# Minibinder substitutions against MutH

The target was the DNA mismatch repair endonuclease MutH from Myxococcota.

Target sequence: MIAPPAHLDELLQRARALEGRTLAAVLDSLGLRASTDPLRTKGSAGETIERALGANGGSARVHDFPHLGCELKTIPVTAEGAPLESTYVCTLSLADAETQEWESSWVRAKLARVLWVPLVGAHGVAWQERIVGAPLLWEPSAAQDDVLRGDFDDVVGLIGIGRIEELTAHRGRWLQVRPKARDGSARTIAYGEDNEAIATVPRGFYLRARFTGALLRDASALPD

Starting binder sequence: MSFEDAFYIAADELFMKGKLSFEIYNKLIDIVDINGNPDDIYSDDDSLRRGRREVKRLAEELLR

Backbone model:
Amino acid sequence: MIAPPAHLDELLQRARALEGRTLAAVLDSLGLRASTDPLRTKGSAGETIERALGANGGSARVHDFPHLGCELKTIPVTAEGAPLESTYVCTLSLADAETQEWESSWVRAKLARVLWVPLVGAHGVAWQERIVGAPLLWEPSAAQDDVLRGDFDDVVGLIGIGRIEELTAHRGRWLQVRPKARDGSARTIAYGEDNEAIATVPRGFYLRARFTGALLRDASALPD
Amino acid sequence: MSFEDAFYIAADELFMKGKLSFEIYNKLIDIVDINGNPDDIYSDDDSLRRGRREVKRLAEELLR
């Protein structure tokens, strides 16, 4: 097991040392073998990078690098650096919405410092063949934090007035809400406009691919 | 409304009705988020009709 990095400079140096290597090569350097089970390949790329960098957290309410307050986000990208998917951030608590404030929210805490690690490869390539790209350490600017706050406040506002069915993927400039379930039959409890208990699909916060794409390829296009 | 907004709405409707798996739903949302053009604006009826048609087409393509 690789020891956690003592500070951000060490974390960044480790991440830069991975740049240009295939995930298969990173696994070999750790003395590990890639899983061949199709049902277990999801998240395997992220786990490989976590192990290589010495991540020691990552539970529901613990940063991946707890002593650094830093999250690790691996993201598959094309050769041009364009993301192939959105980025999951955390679950959305439908039960606590009326007491949630951006400043103390877990979503803000998770986004306060993020190490982005691109994984380069064409659509459909095996995850082990992806090549580790240049890492990006990101802390939102005040202007970027304001956009994320606005997205969050809109979500919490809808929950607070019981308009749960309006929590759909088309809302939000950067931070969006999507179902977080195996299919549309999964249910959790929320409260409607008359404060009646309703069953609805569990949801999570995601960062839109167009935002992470801008961040990775042309950060000057983002508010600063 | 823009075509991409209509696409999101159509995909959400199908997912809530149990017509899309979580995997297919997420792929559809990612496709429009990556490739969408907010400047493609039509009447609301036209946008919704086009969005539903495109969601169905792409979902069928992803299942192949």

All structures and changes in binding were computed, and none was measured.

## Around target Val201 and Ala209

Round 1 changed binder methionine 16 to isoleucine, which was predicted to improve binding. At this position in helix 1, both side chains rested against target Val201. Isoleucine is branched and less flexible, so it may have made the same hydrophobic contact with less loss of freedom. The contacts alone did not explain the gain, since binder Phe22 and Ile29 both lost some packing. The variant became the template, the design on which further substitutions were made.

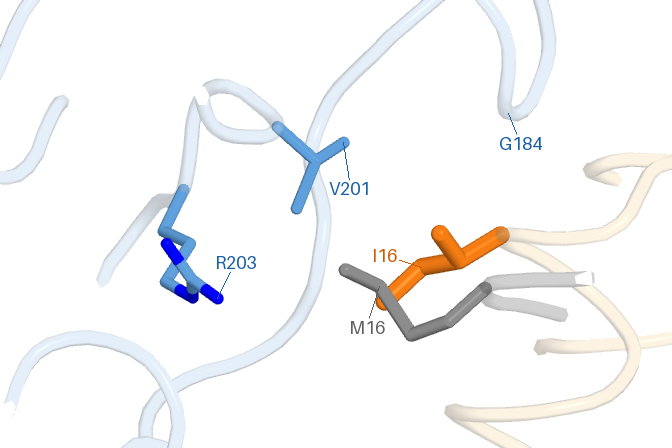
Methionine 16 to isoleucine near target Val201, with the old side chain in gray, the new one in orange and target residues in blue. Here and below, any dashes link polar atoms that lie close in one sampled model; the text goes by what most predictions agree on, which may be fewer bonds.

In round 2, binder isoleucine 34 to glutamine underperformed the template in predicted binding. The isoleucine, in helix 2, had lain against target Leu84 and Ala209. Glutamine exchanged that packing for a hydrogen bond to the backbone of target Pro83. A polar amide was probably a poor trade for a hydrocarbon side chain beside these nonpolar residues, and Ile34 stayed.

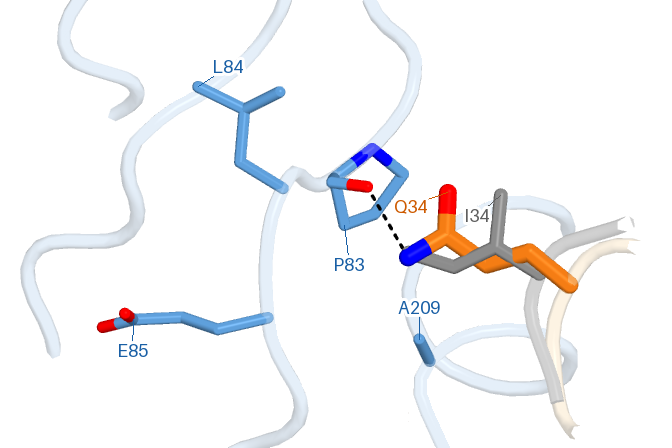
Isoleucine 34 to glutamine, with target Pro83, Leu84 and Ala209.

With aspartate 33 changed to glutamate in round 3, the binder was expected to bind far less readily. Asp33, in helix 2, had formed salt bridges with target Arg208 and Arg210 and hydrogen bonds to the backbone of target Ala209 and Arg210. The variant could not be placed reliably on the target and was dropped. Because glutamate keeps the negative charge, the likely problem was its extra methylene group: hydrogen bonds to a backbone leave little room for error in a carboxylate's position.

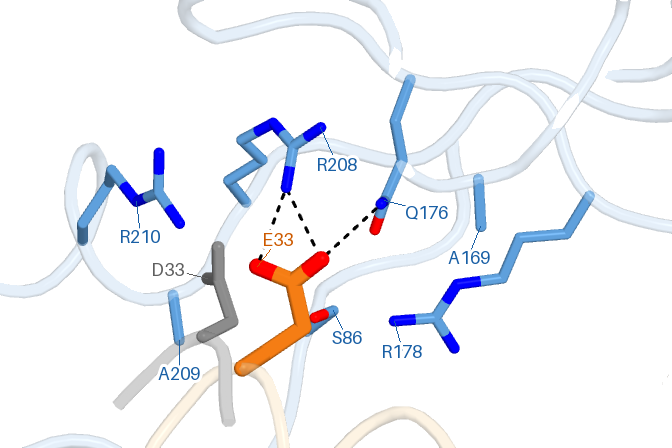
Aspartate 33 to glutamate, with target Arg208, Ala209 and Arg210.

## The target's Thr168 to His170 loop and its surroundings

Round 4 combined binder aspartate 12 to arginine with tyrosine 25 to aspartate, and the prediction was severely impaired binding. Asp12, in helix 1, had touched target Thr168 and hydrogen-bonded to the backbone of target Ala169. Tyr25, in helix 2, had covered target Arg178 and Pro179. No dependable complex emerged for the variant. Either the charge reversal or the loss of the aromatic ring could have been responsible, and neither substitution was kept.

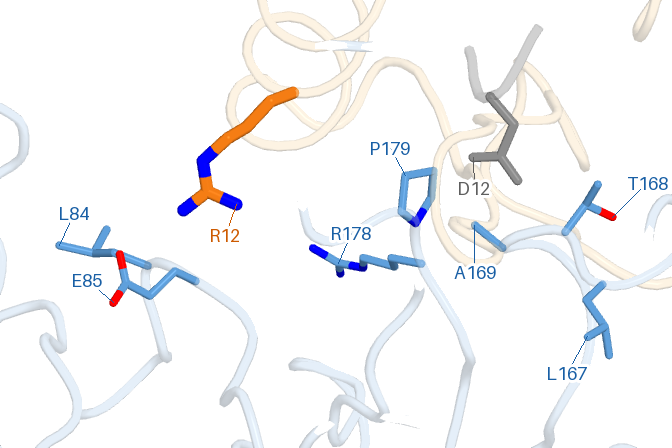
Aspartate 12 to arginine, with the variant laid onto the earlier design's pose near target Thr168, Ala169 and Arg178.

Carrying tyrosine 8 to glutamine and phenylalanine 22 to isoleucine, the binder of round 5 improved on the template in modelled binding. In helix 1, Gln8 preserved the tyrosine's packing against target Ala169 and His170 and its hydrogen bond to target Arg208, though not the one to Arg210. In helix 2, Ile22 leaned on target Arg182, whereas the phenylalanine had met target Lys180.

Binder Ile29 also regained contact with target Ala169, while binder Tyr25 and Ile34 lost target Arg178 and Leu84, respectively. Neither position 8 nor 22 appeared to require an aromatic ring, although the gain could not be assigned to either substitution. Both entered the template.

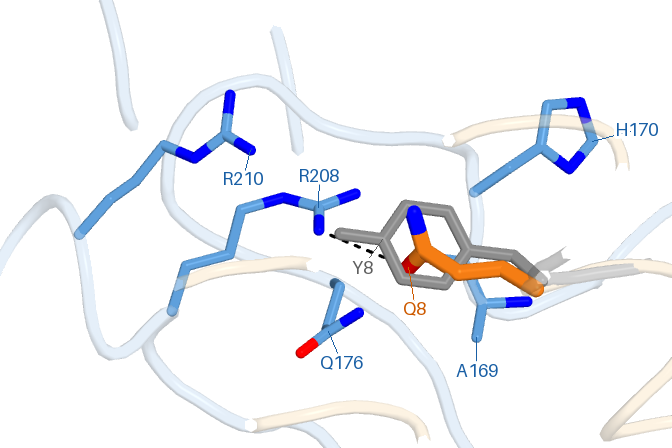
Tyrosine 8 to glutamine, with target Ala169, His170 and Arg208.

Once aspartate 5 to glutamate and aspartate 33 to alanine were introduced in round 6, the design became a far weaker binder by prediction. Binder position 5, in helix 1, touched target His170 with either acid. Ala33, however, only grazed target Arg210 and made none of the aspartate's salt bridges or hydrogen bonds. Binder Gln8 also lost its bond to target Arg208. Together with round 3, this pointed to the missing carboxylate at 33, though Glu5 was not tested alone. The pair was discarded.

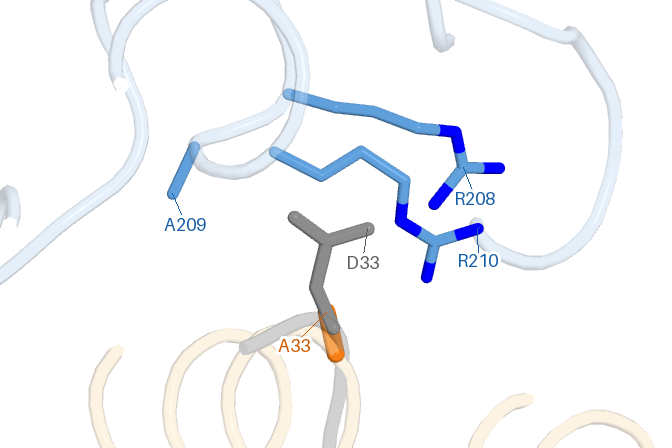
Aspartate 33 to alanine, with target Arg208, Ala209 and Arg210.

Round 7 tried binder glutamine 8 to histidine with asparagine 26 to aspartate, which worsened computed binding. His8 made the same contacts as glutamine, and Asp26, in helix 2, turned a hydrogen bond with target Arg178 into a salt bridge. Packing was lost between binder Ile29 and target Ala169, and between binder Asp33 and target Arg210. The new charge pair may not have repaid the cost of shedding its water, but the histidine could also have contributed. The template was unchanged.

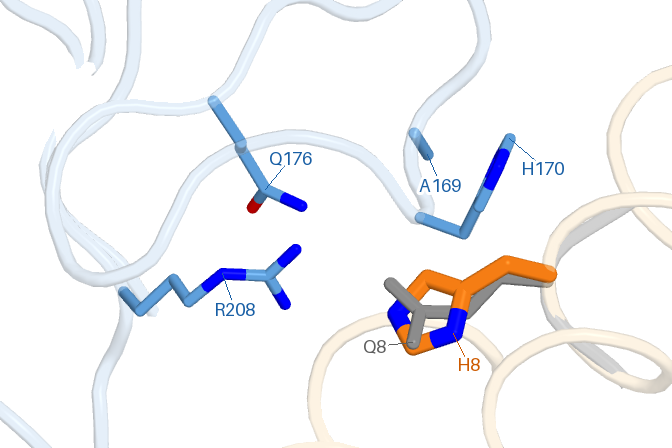
Glutamine 8 to histidine, with target Ala169, His170 and Arg208.

In round 8, the pairing of binder isoleucine 9 to glutamate and tyrosine 25 to threonine fell far below the template in predicted binding. Ile9, in helix 1, had rested on target His170, and Tyr25 on target Pro179. The variant had no trustworthy bound arrangement and was set aside. Both substitutions removed nonpolar surface, one from each helix, which plausibly undermined the fit.

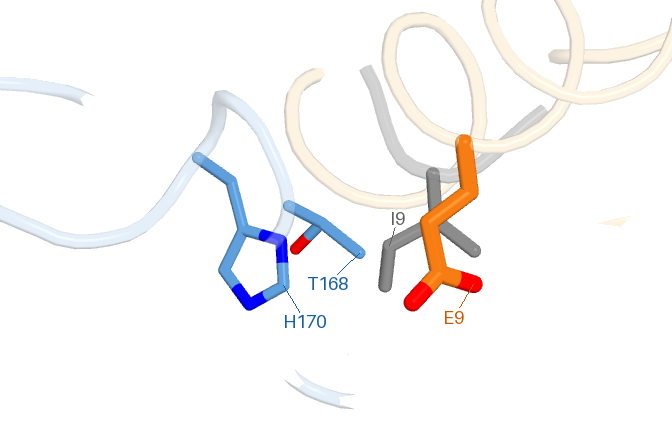
Isoleucine 9 to glutamate, with target Thr168 and His170.

Given tyrosine 25 to arginine and isoleucine 34 to serine in round 9, the binder was predicted to engage the target much less readily. The original residues had packed against target Pro179 and Ala209, respectively, and the variant's placement was too uncertain to assign new contacts. It was not kept. Aromatic rings stack well on proline, which may explain why every variant lacking Tyr25 fared badly, but each also carried a second substitution at the interface.

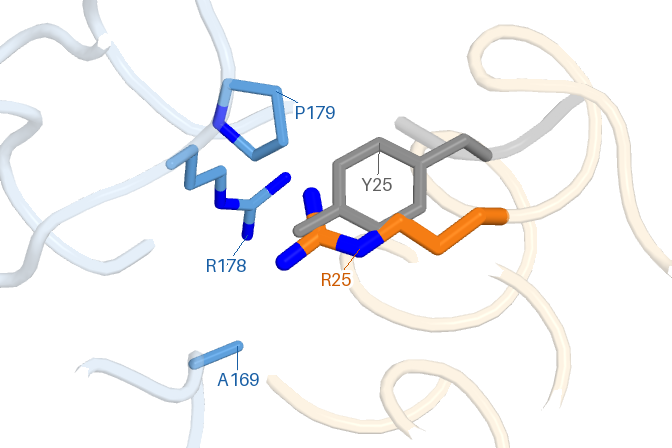
Tyrosine 25 to arginine, with target Ala169, Arg178 and Pro179.

For binder aspartate 12 to glutamate with glutamate 23 to arginine, round 10 returned a prediction of impaired binding. Glu12 kept the aspartate's contacts and also reached target Pro179, but nearby binder Gln8 lost its hold on target Ala169 and Arg208. In helix 2, Glu23 had formed a salt bridge with target Lys42, whereas Arg23 found no lasting partner. The longer acid may have disturbed its neighbour, or the lost charge pair may have mattered more. Neither substitution was carried forward.

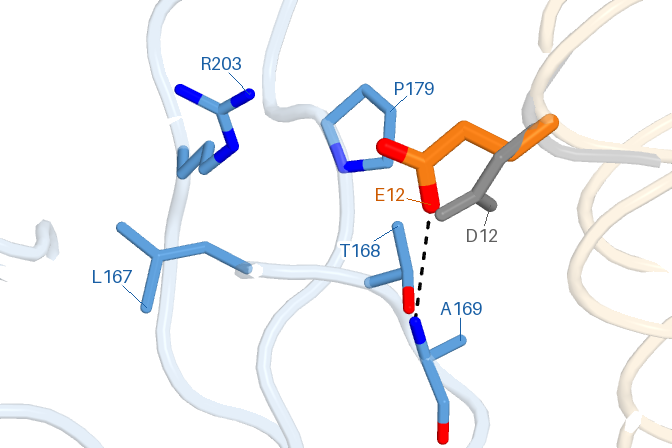
Aspartate 12 to glutamate, with target Thr168, Ala169 and Pro179.

## The target's arginines and the surface around Pro179

With aspartate 33 changed to tryptophan, the binder of round 11 was greatly impaired in modelled binding relative to the template. No credible complex was obtained, and Asp33 stayed. A bulky, neutral indole presumably could not replace the salt bridges to target Arg208 and Arg210 or the adjacent backbone hydrogen bonds. A longer acid, a small nonpolar residue and a large aromatic had now all accompanied large losses here, suggesting that both charge and length mattered.

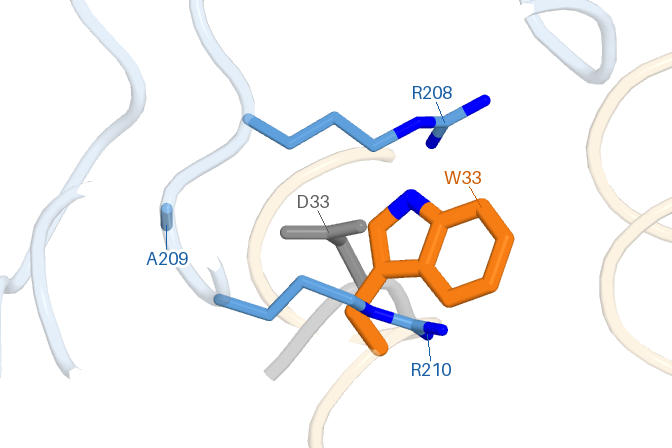
Aspartate 33 to tryptophan, with the variant laid onto the earlier design's pose beside target Arg208, Ala209 and Arg210.

Once isoleucine 29 was changed to phenylalanine in round 12, the binder's predicted hold became much weaker. Ile29, in helix 2, had fitted against target Ala169 and Arg178, and the variant did not settle into a reliable position. Both side chains are hydrophobic, so shape was the likelier cause, with the rigid ring perhaps too large for the space. The template retained isoleucine.

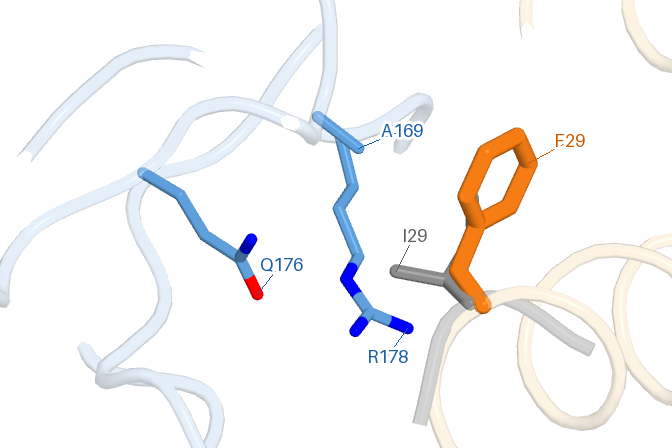
Isoleucine 29 to phenylalanine, with target Ala169, Gln176 and Arg178.

Round 13 brought binder phenylalanine 15 to leucine and isoleucine 16 to valine, which sharply worsened computed binding. Phe15, in helix 1, had spread across target Pro179, Asp183 and Gly184, while leucine merely brushed Pro179. Val16 no longer stayed in contact with target Val201. Among other shifts, binder Asp12 lost its hydrogen bond to the backbone of target Ala169. Shortening two adjacent side chains probably left this part of the helix underpacked, and both substitutions were dropped.

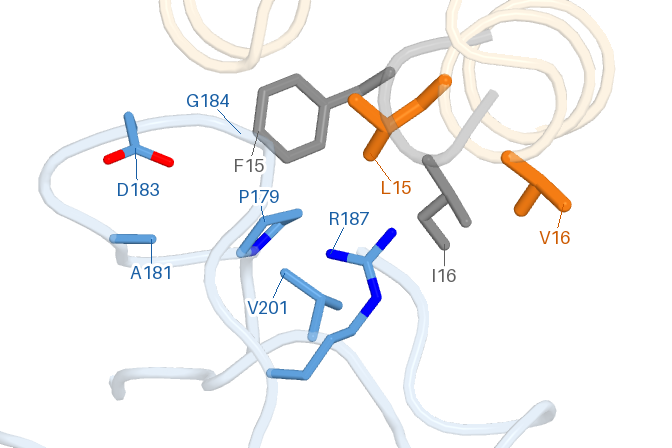
Phenylalanine 15 to leucine and isoleucine 16 to valine, with target Pro179, Asp183, Gly184 and Val201.

In round 14, binder glutamate 4 to leucine roughly matched the template in predicted binding. Glu4, early in helix 1, had formed a salt bridge with target Arg210, which leucine hardly reached. That bridge seemed to add little, as is common for charge pairs open to water. With no clear gain, the template kept Glu4.

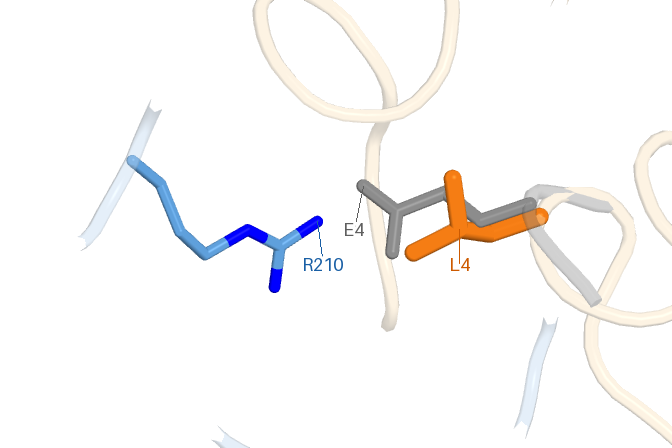
Glutamate 4 to leucine, with target Arg210.

After aspartate 30 was changed to asparagine in round 15, the binder was expected to bind about as before. Asp30, in helix 2, had packed against target Glu85 and Ser86, hydrogen-bonded to Ser86 and formed a salt bridge with target Arg178. Asn30 kept only the Glu85 contact and added a hydrogen bond to the backbone of target Leu84. Unlike a carboxylate, an amide can donate a hydrogen bond, and this alternative may have offset the losses. The substitution was not adopted.

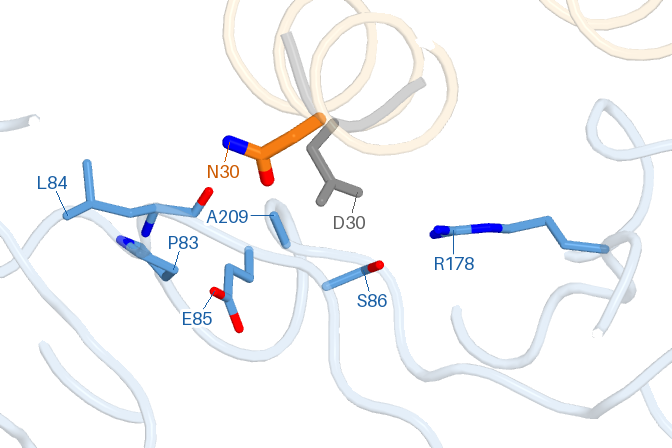
Aspartate 30 to asparagine, with target Leu84, Glu85, Ser86 and Arg178.

The prediction for binder glutamate 4 to tyrosine, in round 16, was essentially unaltered binding. Tyrosine replaced the salt bridge to target Arg210 with a hydrogen bond to target Arg208. Binder Asp33 also lost its salt bridge and packing with Arg210, while the backbone of binder Gly36 gained a hydrogen bond to that arginine. Position 4 again looked tolerant, and the template stayed as it was.

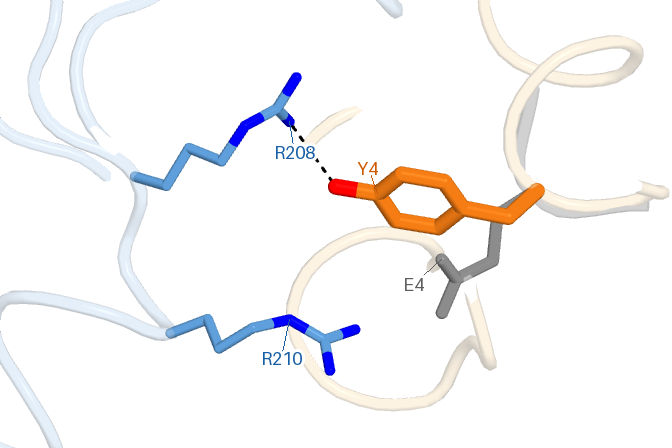
Glutamate 4 to tyrosine, with target Arg208 and Arg210.

Carrying phenylalanine 15 to tryptophan, the binder of round 17 was far poorer than the template in modelled binding. Tryptophan kept contact with target Pro179 but met target Thr168 in place of Asp183 and Gly184. Along helix 1, binder Asp5 lost target His170, and binder Gln8 and Asp12 lost their contacts with target Ala169. New contacts elsewhere evidently did not compensate, and Phe15 stayed. Read with round 13, this suggested that phenylalanine was the size that filled the site while letting the rest of the helix sit well.

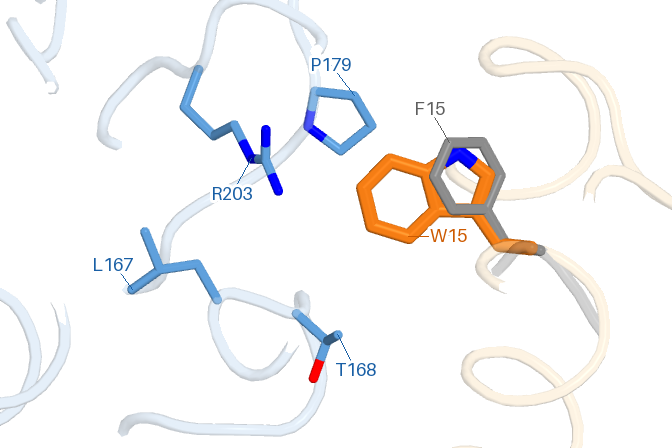
Phenylalanine 15 to tryptophan, with the old binder laid onto the new pose near target Thr168 and Pro179.

Once asparagine 26 was changed to histidine in round 18, the binder was predicted to bind more tightly. His26 preserved the hydrogen bond to target Arg178 and added packing against both that arginine and target Tyr206. Binder Tyr25 also recovered contact with Arg178, although binder Asp30 and Asp33 lost some packing. The imidazole ring probably helped by supplying a flat surface while remaining a hydrogen-bond partner. The substitution was kept.

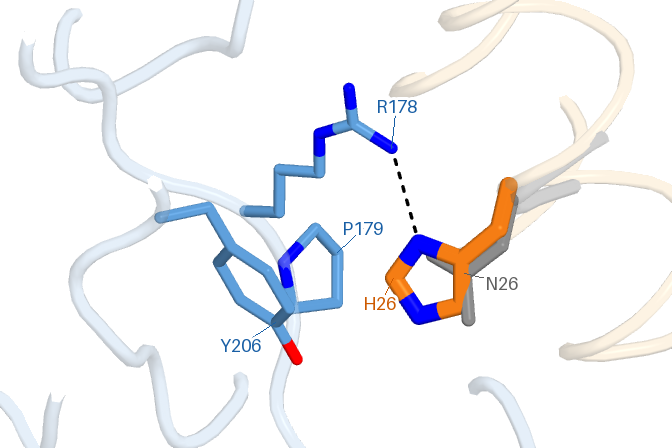
Asparagine 26 to histidine, with target Arg178, Pro179 and Tyr206.

## The whole interface

The best design came from round 18 and was predicted to bind far better than the starting binder, with a confidently modelled interface. It carried tyrosine 8 to glutamine, methionine 16 to isoleucine, phenylalanine 22 to isoleucine and asparagine 26 to histidine.

Final binder sequence: MSFEDAFQIAADELFIKGKLSIEIYHKLIDIVDINGNPDDIYSDDDSLRRGRREVKRLAEELLR

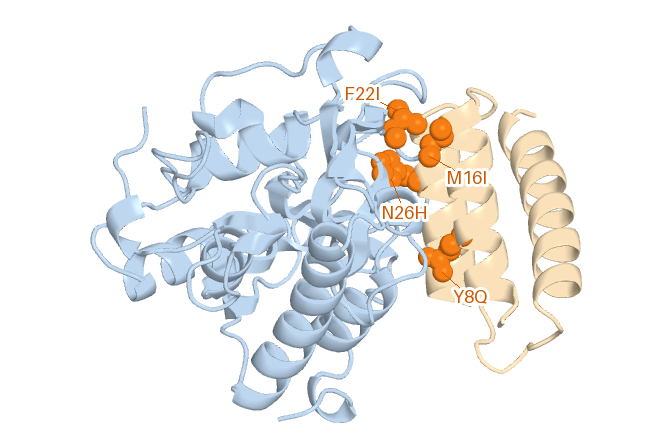
The whole final complex, with the target in pale blue, the binder in pale orange and side chains that differ from the start as orange spheres.

On binder helix 2, the predictions favored a short acid at position 33, where aspartate paired with target Arg208 and the backbone of target Ala209 and Arg210. They preferred isoleucine to a larger ring at 29 and to a polar amide at 34. At 26 they favored histidine, which could both pack and hydrogen-bond against target Arg178. Support for tyrosine at 25, over target Pro179, and for glutamate at 23, beside target Lys42, came only from paired substitutions.

On binder helix 1, the predictions favored phenylalanine at 15 against target Pro179, Asp183 and Gly184, and isoleucine at 16 against target Val201. Paired substitutions supported keeping Ile9 and Asp12 on the target's Thr168 to His170 loop, and using Gln8 together with Ile22 of helix 2.

Binder position 4 tolerated leucine or tyrosine and position 30 tolerated asparagine, so not every salt bridge appeared necessary. The predictions weighed most clearly against replacing binder Asp33 or enlarging Phe15 or Ile29, and also against combinations that removed Tyr25 or trimmed the hydrophobic pair at 15 and 16.